Antibody Fv design against a thioredoxin domain-containing protein

The target is a thioredoxin domain-containing protein from sulfur-oxidizing symbionts, or possibly one domain of it. The binding site is mostly helical and mixes hydrophobic side chains with a tyrosine, a histidine and several lysines.

Target sequence: MMRCFSIALVALLLLSCSNTTPYPALQLSTYEGESIELDQNTPLTLLYFFSMSNPVSIGELYKLHKNILDEEIDIIAIAIQVDRPPNVAIIQRKLLIPIVIDNDNRISPEFGGMQLTPAIKLIKTGNVLYSDDGSIDYEVLNELIANNK

Starting Fv: VH: DVQLQESGPSLVKPSQTLSLTCSVTGDSTGRKYWSWIRKFPGNRLEYMGYVGNKEKTFYNPSLKSRISITRDTSKNQYYLDLNSVTTEDTATYYCANDLDEYWGQGTLVTVSA VL: DIVLTQSPATLSVTPGNSVSLSCRASQSVSLLLHWYQQKSHESPRLLIKFANELNSGIPSRFSGSGSGTDFTLSINSVETEDFGMYFCQQFFLADTTFGGGTKLEIK

Predicted complex (target, then binder):
């Protein structure tokens, strides 16, 4: 990822560049068959990656409603290391957040990958705007959500 | 700081509907989860259910559709309706929010003829 | 239903001593367990959230540990205001359930 900042005359202040990670069109499904399409038309969306084998990442999933200030943003959770798929459906119903099971861990690489769970990807219209993993900085994330709605 | 206050009748007759109100200050009932919990004589706590975003609800299966939890964001209140009560529904009723981090003071409801 | 078993049912302690309270779940609840204190005629007070996170305004003599099925609330150097009932609560899966409580009383 590359960021360019130009020090320039007033006319060049209209020029800035940032490098974001593009993502491909994806067709996803929850365990209970709810269809999710991520593509070039996707509005501002938060992807949240967690592992059923990482209790901290599960706990942070339950806190998302407290940590994400925007009540209207689309949130999609992606679960890895799922031994009991019906438990994921129960969590989805309880938290009102759709959950996609990805035991092959094929989804996060399409959005630039992750090192740790929990991980987030803030996406809009074919691009990843922000990524974080491990100890998520929700202050930065909430500022970016507010600025990109 | 969030504060919750239960209100409603302290005595209800069997077969009637128990209706309680929770009034909230310091937060908006239009966000997060808003729950009801009760404590029976003998200190047993029972989680009853909640209302959350988009008016979605989650109810304790033991209450078998007798329960309704609703909210009115313009008044910053949410409500419990428990139908067809019996003396077994005698308990102290608490409203609570946000993974039950803040609780009201509780209101004792006696179900008696 | 996930059953939470708290032990002991009653614990007598002299102020200044330390105690540990147990909560055991019938199946894994991950870290999704809260500890509450409730004194007579008061509402429950959240002490420990998510098994091990001290709630704001709670004295540091309280701590929580465990994950999965075995959880412990510890009180280092019990003070007289600590006497009362203690409950665990799990909120992981379909139901939210409470333990039967431990009464902490003066010895």
């Amino acid at each position: 990822m590359m960021r360019c900042f130009s020090i320039a005359l007033v006319a060049l202040l209209l020029l800035s560049c940032s490098n974001t990670t593009p993502y491909p069109a994806l067709q996803l499904s929850t365990y209970e068959g709810e269809s999710i399409e991520l593509d070039q038309n996707t509005p501002l969306t938060l992807l949240y990656f967690f592992s059923m084998s990482n209790p901290v990442s599960i706990g942070e999933l339950y806190k998302l409603h407290k940590n994400i200030l925007d009540e209207e943003i689309d949130i999609i959770a992606i679960a890895i290391q799922v031994d009991r798929p019906p438990n994921v459906a129960i969590i989805q119903r309880k938290l009102l957040i759709p959950i996609v099971i990805d035991n092959d861990n094929r989804i996060s690489p399409e959005f630039g990958g992750m090192q740790l769970t929990p991980a987030i990807k803030l996406i809009k219209t074919g691009n990843v705007l922000y990524s974080d993993d491990g100890s998520i900085d929700y202050e930065v994330l909430n500022e970016l959500i507010a600025n990109n709605k | 700081d969030v504060q919750l206050q239960e209100s409603g009748p302290s005595l209800v007759k069997p077969s009637q509907t128990l209706s309680l109100t929770c009034s909230v200050t310091g937060d908006s009932t239009g966000r997060k989860y808003w729950s009801w919990i009760r404590k029976f004589p003998g200190n047993r706590l029972e989680y009853m259910g909640y209302v959350g975003n988009k008016e979605k609800t989650f109810y304790n299966p033991s209450l078998k559709s007798r329960i309704s939890i609703t909210r009115d964001t313009s008044k910053n209140q949410y409500y419990l309706d428990l139908n067809s009560v019996t003396t077994e529904d005698t308990a102290t009723y608490y409203c609570a929010n946000d993974l039950d981090e803040y609780w009201g003071q509780g209101t004792l409801v006696t179900v008696s003829a | 239903d996930i059953v939470l078993t708290q032990s002991p049912a009653t614990l007598s302690v002299t102020p200044g001593n330390s105690v540990s309270l147990s909560c055991r779940a019938s199946q894994s609840v991950s870290l999704l367990l809260h500890w509450y204190q409730q004194k007579s005629h008061e509402s429950p007070r959240l002490l420990i959230k998510f098994a091990n996170e001290l709630n704001s305004g709670i004295p540091s003599r309280f701590s929580g540990s465990g994950s999965g099925t075995d959880f412990t609330l510890s009180i280092n150097s019990v003070e007289t205001e600590d006497f009362g009932m203690y409950f665990c609560q799990q909120f992981f899966l379909a139901d939210t359930t409470f333990g039967g409580g431990t009464k902490l009383e003066i010895k």

All structures here, and every gain or loss in binding, are computed rather than measured. Binder residues carry H: or L: for the heavy or light chain, and target residues have no prefix. Numbering is sequential along each chain, without an antibody scheme. Each mutant is made from and compared with the baseline, the best design so far.

When H:Y50Q, L:F50W and L:T96Q are introduced into the starting Fv, predicted binding declines sharply. In the baseline, H:Tyr50 in CDR-H2 hydrogen-bonds to the backbone of Lys94, and L:Thr96 in CDR-L3 bonds to the same residue. L:Phe50 in CDR-L2 lies against Gly59, Tyr62 and Lys63. The mutant cannot be placed reliably on the target, so its contacts are unknown, and it is dropped.

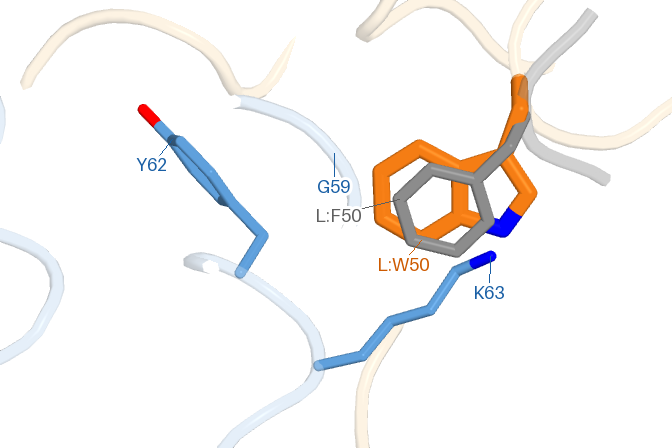
L:F50W beside Gly59, Tyr62 and Lys63, with the old side chain gray, the new one orange and target residues blue. Only one of the repeated predictions is pictured each time, with dashes for its possible hydrogen bonds; some don't hold up in repeat predictions, and the text doesn't count them.

Following H:R31I, H:G52N and L:L31N, the Fv is predicted to bind much more weakly. In CDR-H1, isoleucine loses the arginine's contact with Glu71, while H:Asn52 in CDR-H2 only grazes Lys94 and Leu96. In CDR-L1, L:Leu31 covers Pro55 and Val56, but the polar asparagine keeps only Val56. H:Lys32 gains hydrogen bonds to the target backbone, yet H:Tyr33 loses its bond to Leu95, H:Asp98 its bond to His65, and H:Leu99 its packing there. The baseline stays.

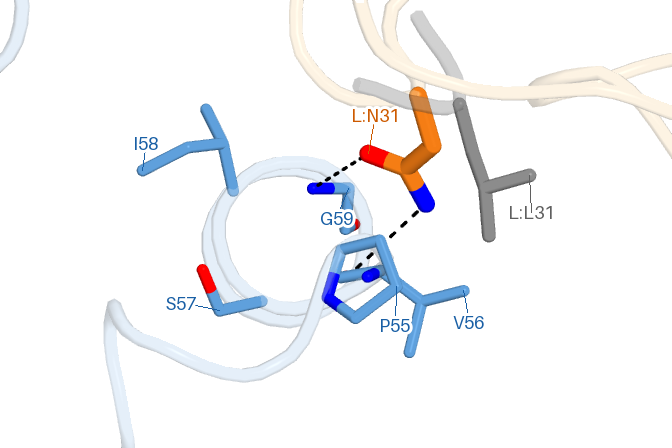
L:L31N with the target stretch from Pro55 to Gly59.

H:D98E with L:L31M: a far worse binder, by prediction. H:Asp98 in CDR-H3 hydrogen-bonds to His65 and forms a salt bridge with Lys66. Glutamate keeps the charge but is longer, which may spoil that geometry, and methionine puts a more flexible chain beside Pro55 and Val56. No dependable model of the complex emerges to check either idea, and neither mutation is kept.

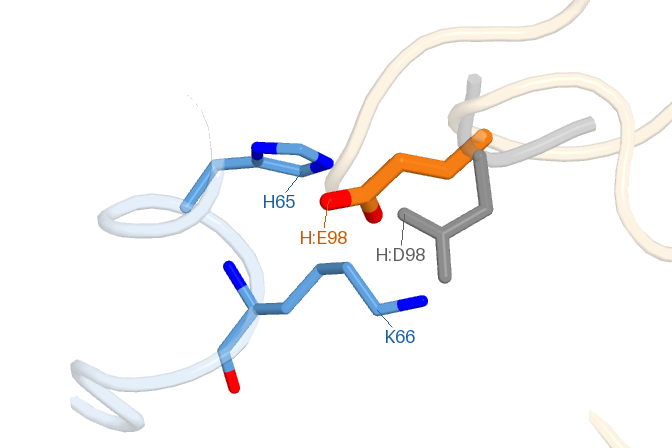
H:D98E laid onto the earlier design's pose, with His65 and Lys66.

Once H:K32Y, H:Y33K and H:D98S are made, the modelled interaction is severely undermined. All three original residues touch His65, and H:Tyr33 in CDR-H1 also rests on Leu95 and bonds to its backbone. The mutant's placement is uncertain, but serine cannot supply the aspartate's charge opposite Lys66, and lysine lacks the tyrosine's flat ring. The set is discarded.

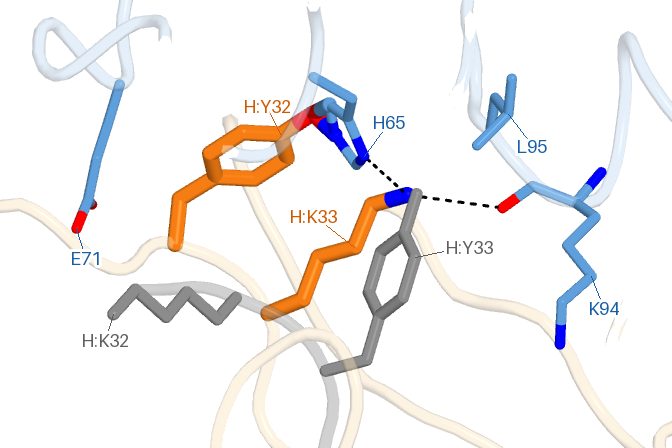
H:Y33K and H:K32Y with His65, Glu71, Lys94 and Leu95.

The binder is altered by L:L32V, L:A94V and L:T96S, and its predicted grip is greatly loosened. In the baseline, L:Leu32 in CDR-L1 sits against Tyr62, while in CDR-L3 L:Ala94 skims Ile90 and L:Thr96 bonds to Lys94. The substitutions are chemically modest, but they yield no trustworthy bound structure, so the cause is unresolved. None is retained.

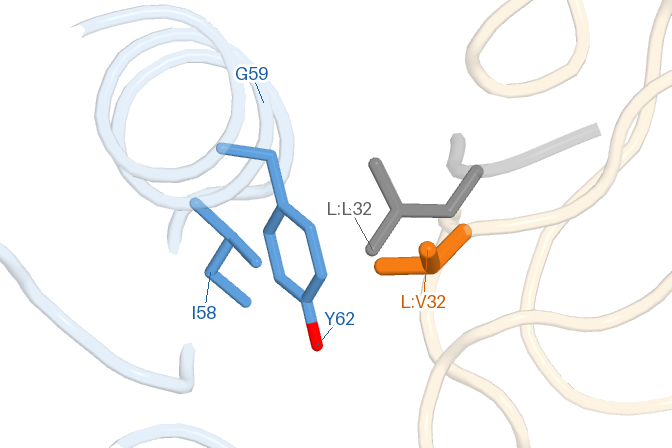
L:L32V with Ile58, Gly59 and Tyr62.

Scoring H:N53W with H:D98V suggests much poorer predicted binding. H:Asn53 in CDR-H2 only brushes Glu71 and Leu96, and tryptophan adds considerable bulk there. Valine can make neither of H:Asp98's polar interactions with His65 and Lys66. That is a plausible cost, although the mutant's binding mode is undetermined. The starting Fv remains the baseline.

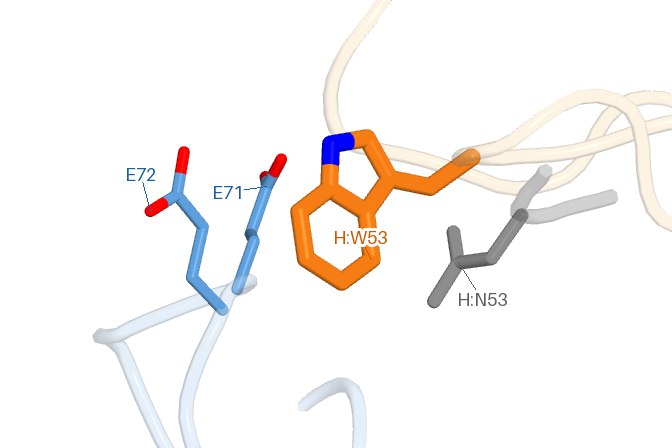
H:N53W with Glu71 and Glu72.

When H:E101Q and L:F50Y are introduced, computed binding falls steeply. Glutamine removes the charge with which H:Glu101 in CDR-H3 pairs with Lys66. Tyrosine adds a hydroxyl to the ring lying against Gly59, Tyr62 and Lys63, where it may lack room or a partner. Without a reliable pose, either could be responsible, and both are dropped.

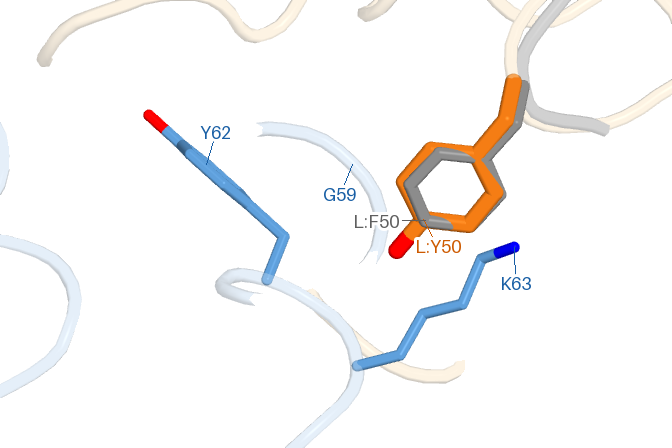
L:F50Y with Gly59, Tyr62 and Lys63.

Following H:L99Y, L:L93G and L:T96D, the Fv is predicted to bind more strongly. In CDR-H3, H:Tyr99 keeps the leucine's contact with His65 and also reaches Tyr62. L:Asp96 replaces a hydrogen bond to Lys94 with a salt bridge. In CDR-L3, L:Gly93 gives up packing against Asn87, Ile90 and Ile91 but retains the backbone bond to Lys94, while L:Phe92 loses its backbone bond to Tyr62. The charge pair and the larger ring probably outweigh these losses, though no mutation is tested alone. All three enter the baseline.

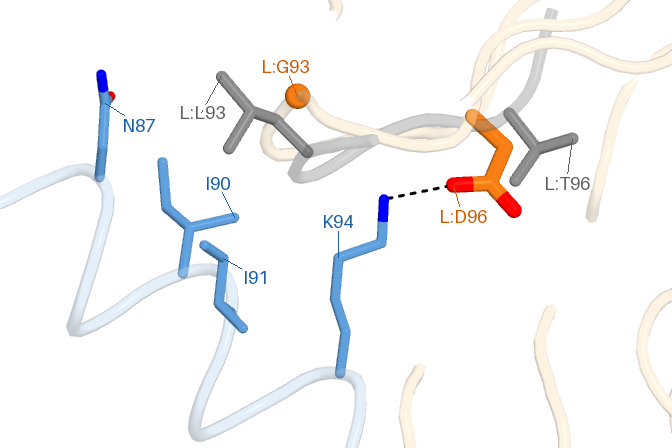
L:L93G and L:T96D with Asn87, Ile90, Ile91 and Lys94.

H:N53L, H:Y99L and L:L31F: a much worse predicted binder. H:Leu53 stays at the margin, scarcely meeting Leu96. The restored H:Leu99 touches Tyr62 but not His65, and L:Phe31 touches Pro55 but not Val56. Each of these two positions thus stops spanning a pair of target residues, which may explain the decline. The baseline is unchanged.

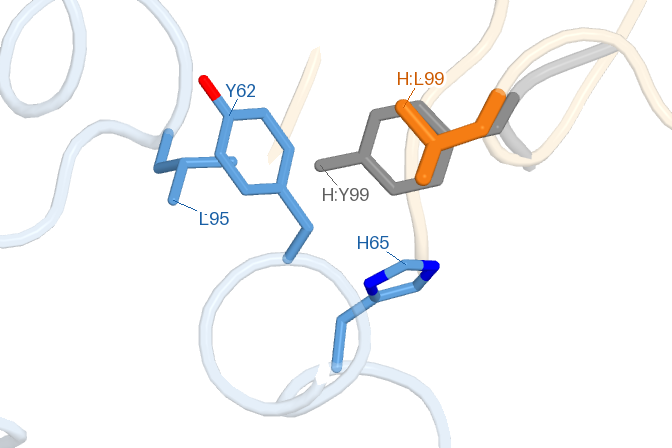
H:Y99L with Tyr62, His65 and Leu95.

Once H:D100G and L:S30A are made, the modelled interaction is strengthened. L:Ser30 in CDR-L1 only grazes Pro55 and Ile58, whereas alanine settles against Pro55, a nonpolar surface suited to a methyl group. Neither H:Asp100 nor its replacement has a steady target contact, but neighbouring H:Tyr99 gains packing against Lys66, so glycine may act by letting CDR-H3 adjust. Their separate shares are unknown, and both are carried forward.

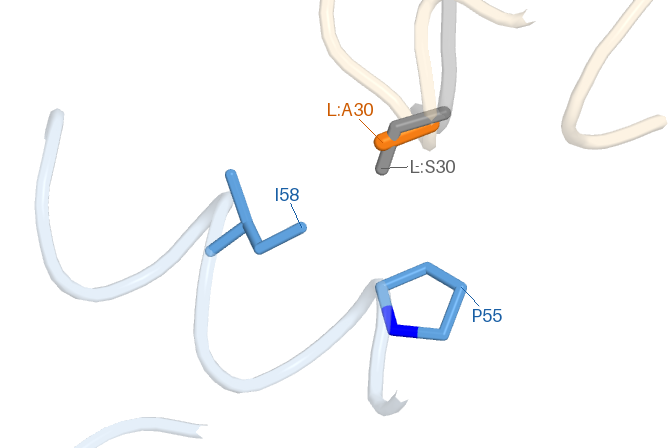
L:S30A with Pro55 and Ile58.

The binder is altered by H:Y33S and L:F91D, which loosens its predicted grip drastically. Serine hardly reaches His65 and loses the tyrosine's bond to the Leu95 backbone. In CDR-L3, L:Asp91 keeps the backbone bond to Lys94 but loses the ring's contact with Tyr62. H:Lys32 also leaves His65, and L:Phe92 leaves Met52 and Asn87. New contacts from H:Tyr99 and L:Ala30 apparently cannot make up for the missing rings, and the baseline stands.

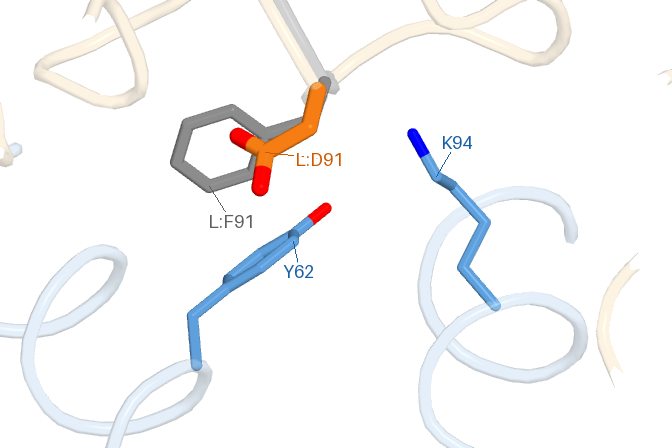
L:F91D with Tyr62 and Lys94.

Modelling H:E101D with L:L32V suggests poorer binding. H:Asp101 preserves the salt bridge to Lys66, while the shorter L:Val32 holds Tyr62 but loses Ile58, which the leucine touches in this baseline. Elsewhere, gains include L:Ala30 reaching Ile58, but H:Lys32 and H:Asp98 lose packing against His65, and L:Phe92 loses Met52. Side-chain length seems to matter even when the chemistry is conserved. Neither mutation is adopted.

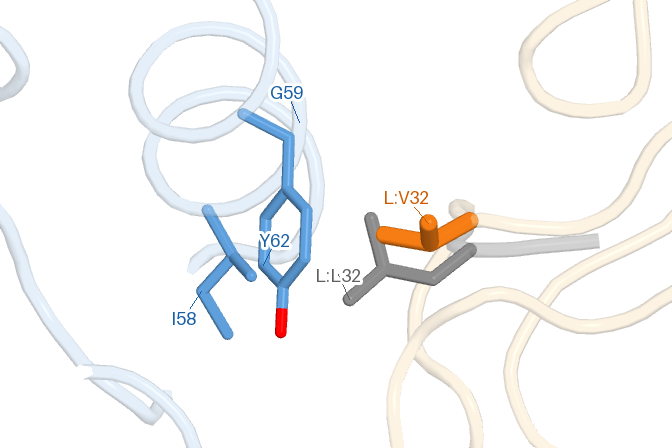
L:L32V with Ile58, Gly59 and Tyr62.

When L:L31M and L:A94L are introduced into the baseline, predicted binding declines. Methionine still covers Pro55 and Val56, L:Leu94 meets Ile90 as the alanine does, and L:Phe92 even gains Ile91. The contacts do not explain this result, and the mutant is set aside.

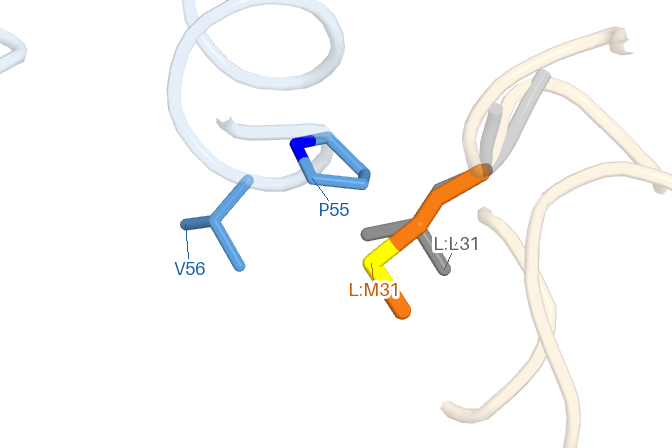
L:L31M with Pro55 and Val56.

Following H:K54R, L:L31M and L:F91L, the Fv is expected to bind more weakly. The CDR-H2 mutation merely exchanges a glancing contact with Asp74 for one with Glu72. Here L:Met31 misses Val56, and L:Leu91 keeps the backbone bond to Lys94 but loses Tyr62. L:Phe50 also slips off Gly59. Thinner light-chain packing is a likely cause, despite new contacts from H:Asp98 to Lys66 and from L:Ala30 to Ile58. The baseline stays.

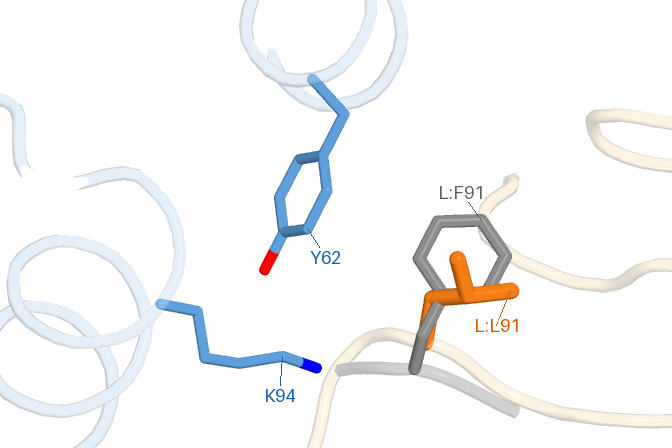
L:F91L with Tyr62 and Lys94.

H:Y33G with L:F91L: a worse binder, as computed. Glycine loses the tyrosine's hold on His65 and Leu95, and L:Leu91 again misses Tyr62. H:Tyr99 gains a bond to the Tyr62 backbone, but H:Lys32 and H:Asp98 lose packing against His65, and L:Phe50 loses Gly59. The two rings may therefore help seat other interface residues, and both remain in the baseline.

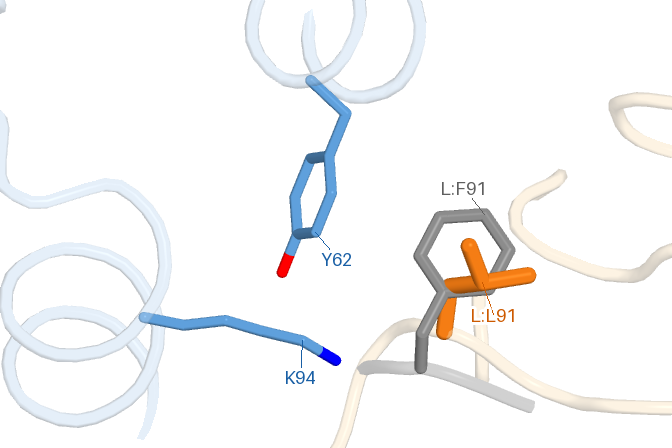
L:F91L with Tyr62 and Lys94.

Once L:F50L and L:D96E are made, the predicted interaction is badly undermined. Leucine keeps Lys63 but uncovers Gly59 and Tyr62, and H:Lys32 leaves His65. L:Glu96 maintains the salt bridge and adds packing against Lys94, and new hydrogen bonds form at H:Tyr99 and L:Phe92. The lost ring thus looks the likelier cause, though the longer acid is not cleared. Neither mutation is kept.

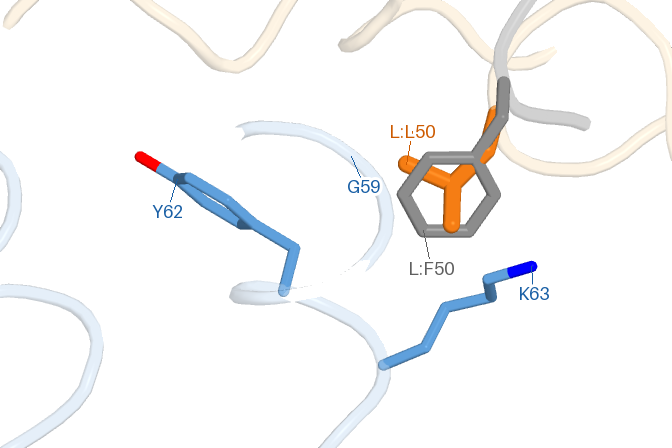
L:F50L with Gly59, Tyr62 and Lys63.

The best design overall carries H:L99Y, H:D100G, L:S30A, L:L93G and L:T96D. It is predicted to bind better than the starting Fv, and its interface is modelled with confidence.

Final Fv: VH: DVQLQESGPSLVKPSQTLSLTCSVTGDSTGRKYWSWIRKFPGNRLEYMGYVGNKEKTFYNPSLKSRISITRDTSKNQYYLDLNSVTTEDTATYYCANDYGEYWGQGTLVTVSA VL: DIVLTQSPATLSVTPGNSVSLSCRASQSVALLLHWYQQKSHESPRLLIKFANELNSGIPSRFSGSGSGTDFTLSINSVETEDFGMYFCQQFFGADDTFGGGTKLEIK

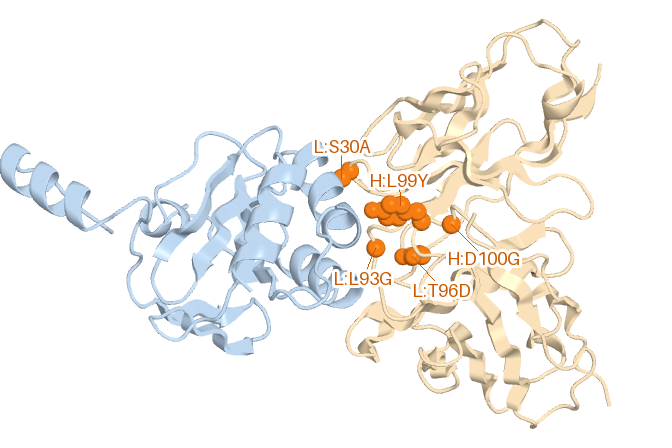
The whole final complex, with the target pale blue, the binder pale orange and the side chains that differ from the start as orange spheres.

Because the mutations come in groups, preferences at single positions are inferences. Around Lys94, the predictions favor a short acid, L:Asp96, supported by H:Tyr50, H:Phe58 and backbone bonds from L:Phe91 and L:Gly93, the latter needing no side chain. Along the helix from Pro55 to Lys63, they favor closely fitted nonpolar residues: small L:Ala30, aliphatic L:Leu31 and L:Leu32, and the rings of L:Phe50 and L:Phe91 against Tyr62, with L:Glu53 pairing with Lys63. Around His65 and Lys66, they favor the aromatic H:Tyr33 and H:Tyr99 and the acidic H:Asp98 and H:Glu101, with a flexible H:Gly100 in the loop. They disfavor shrinking the aromatic residues, neutralizing the acids that face the target, and replacing L:Leu31. Even conservative swaps deserve caution, since L:F50Y, L:L32V and H:D98E appear only in mutants with weaker predicted binding.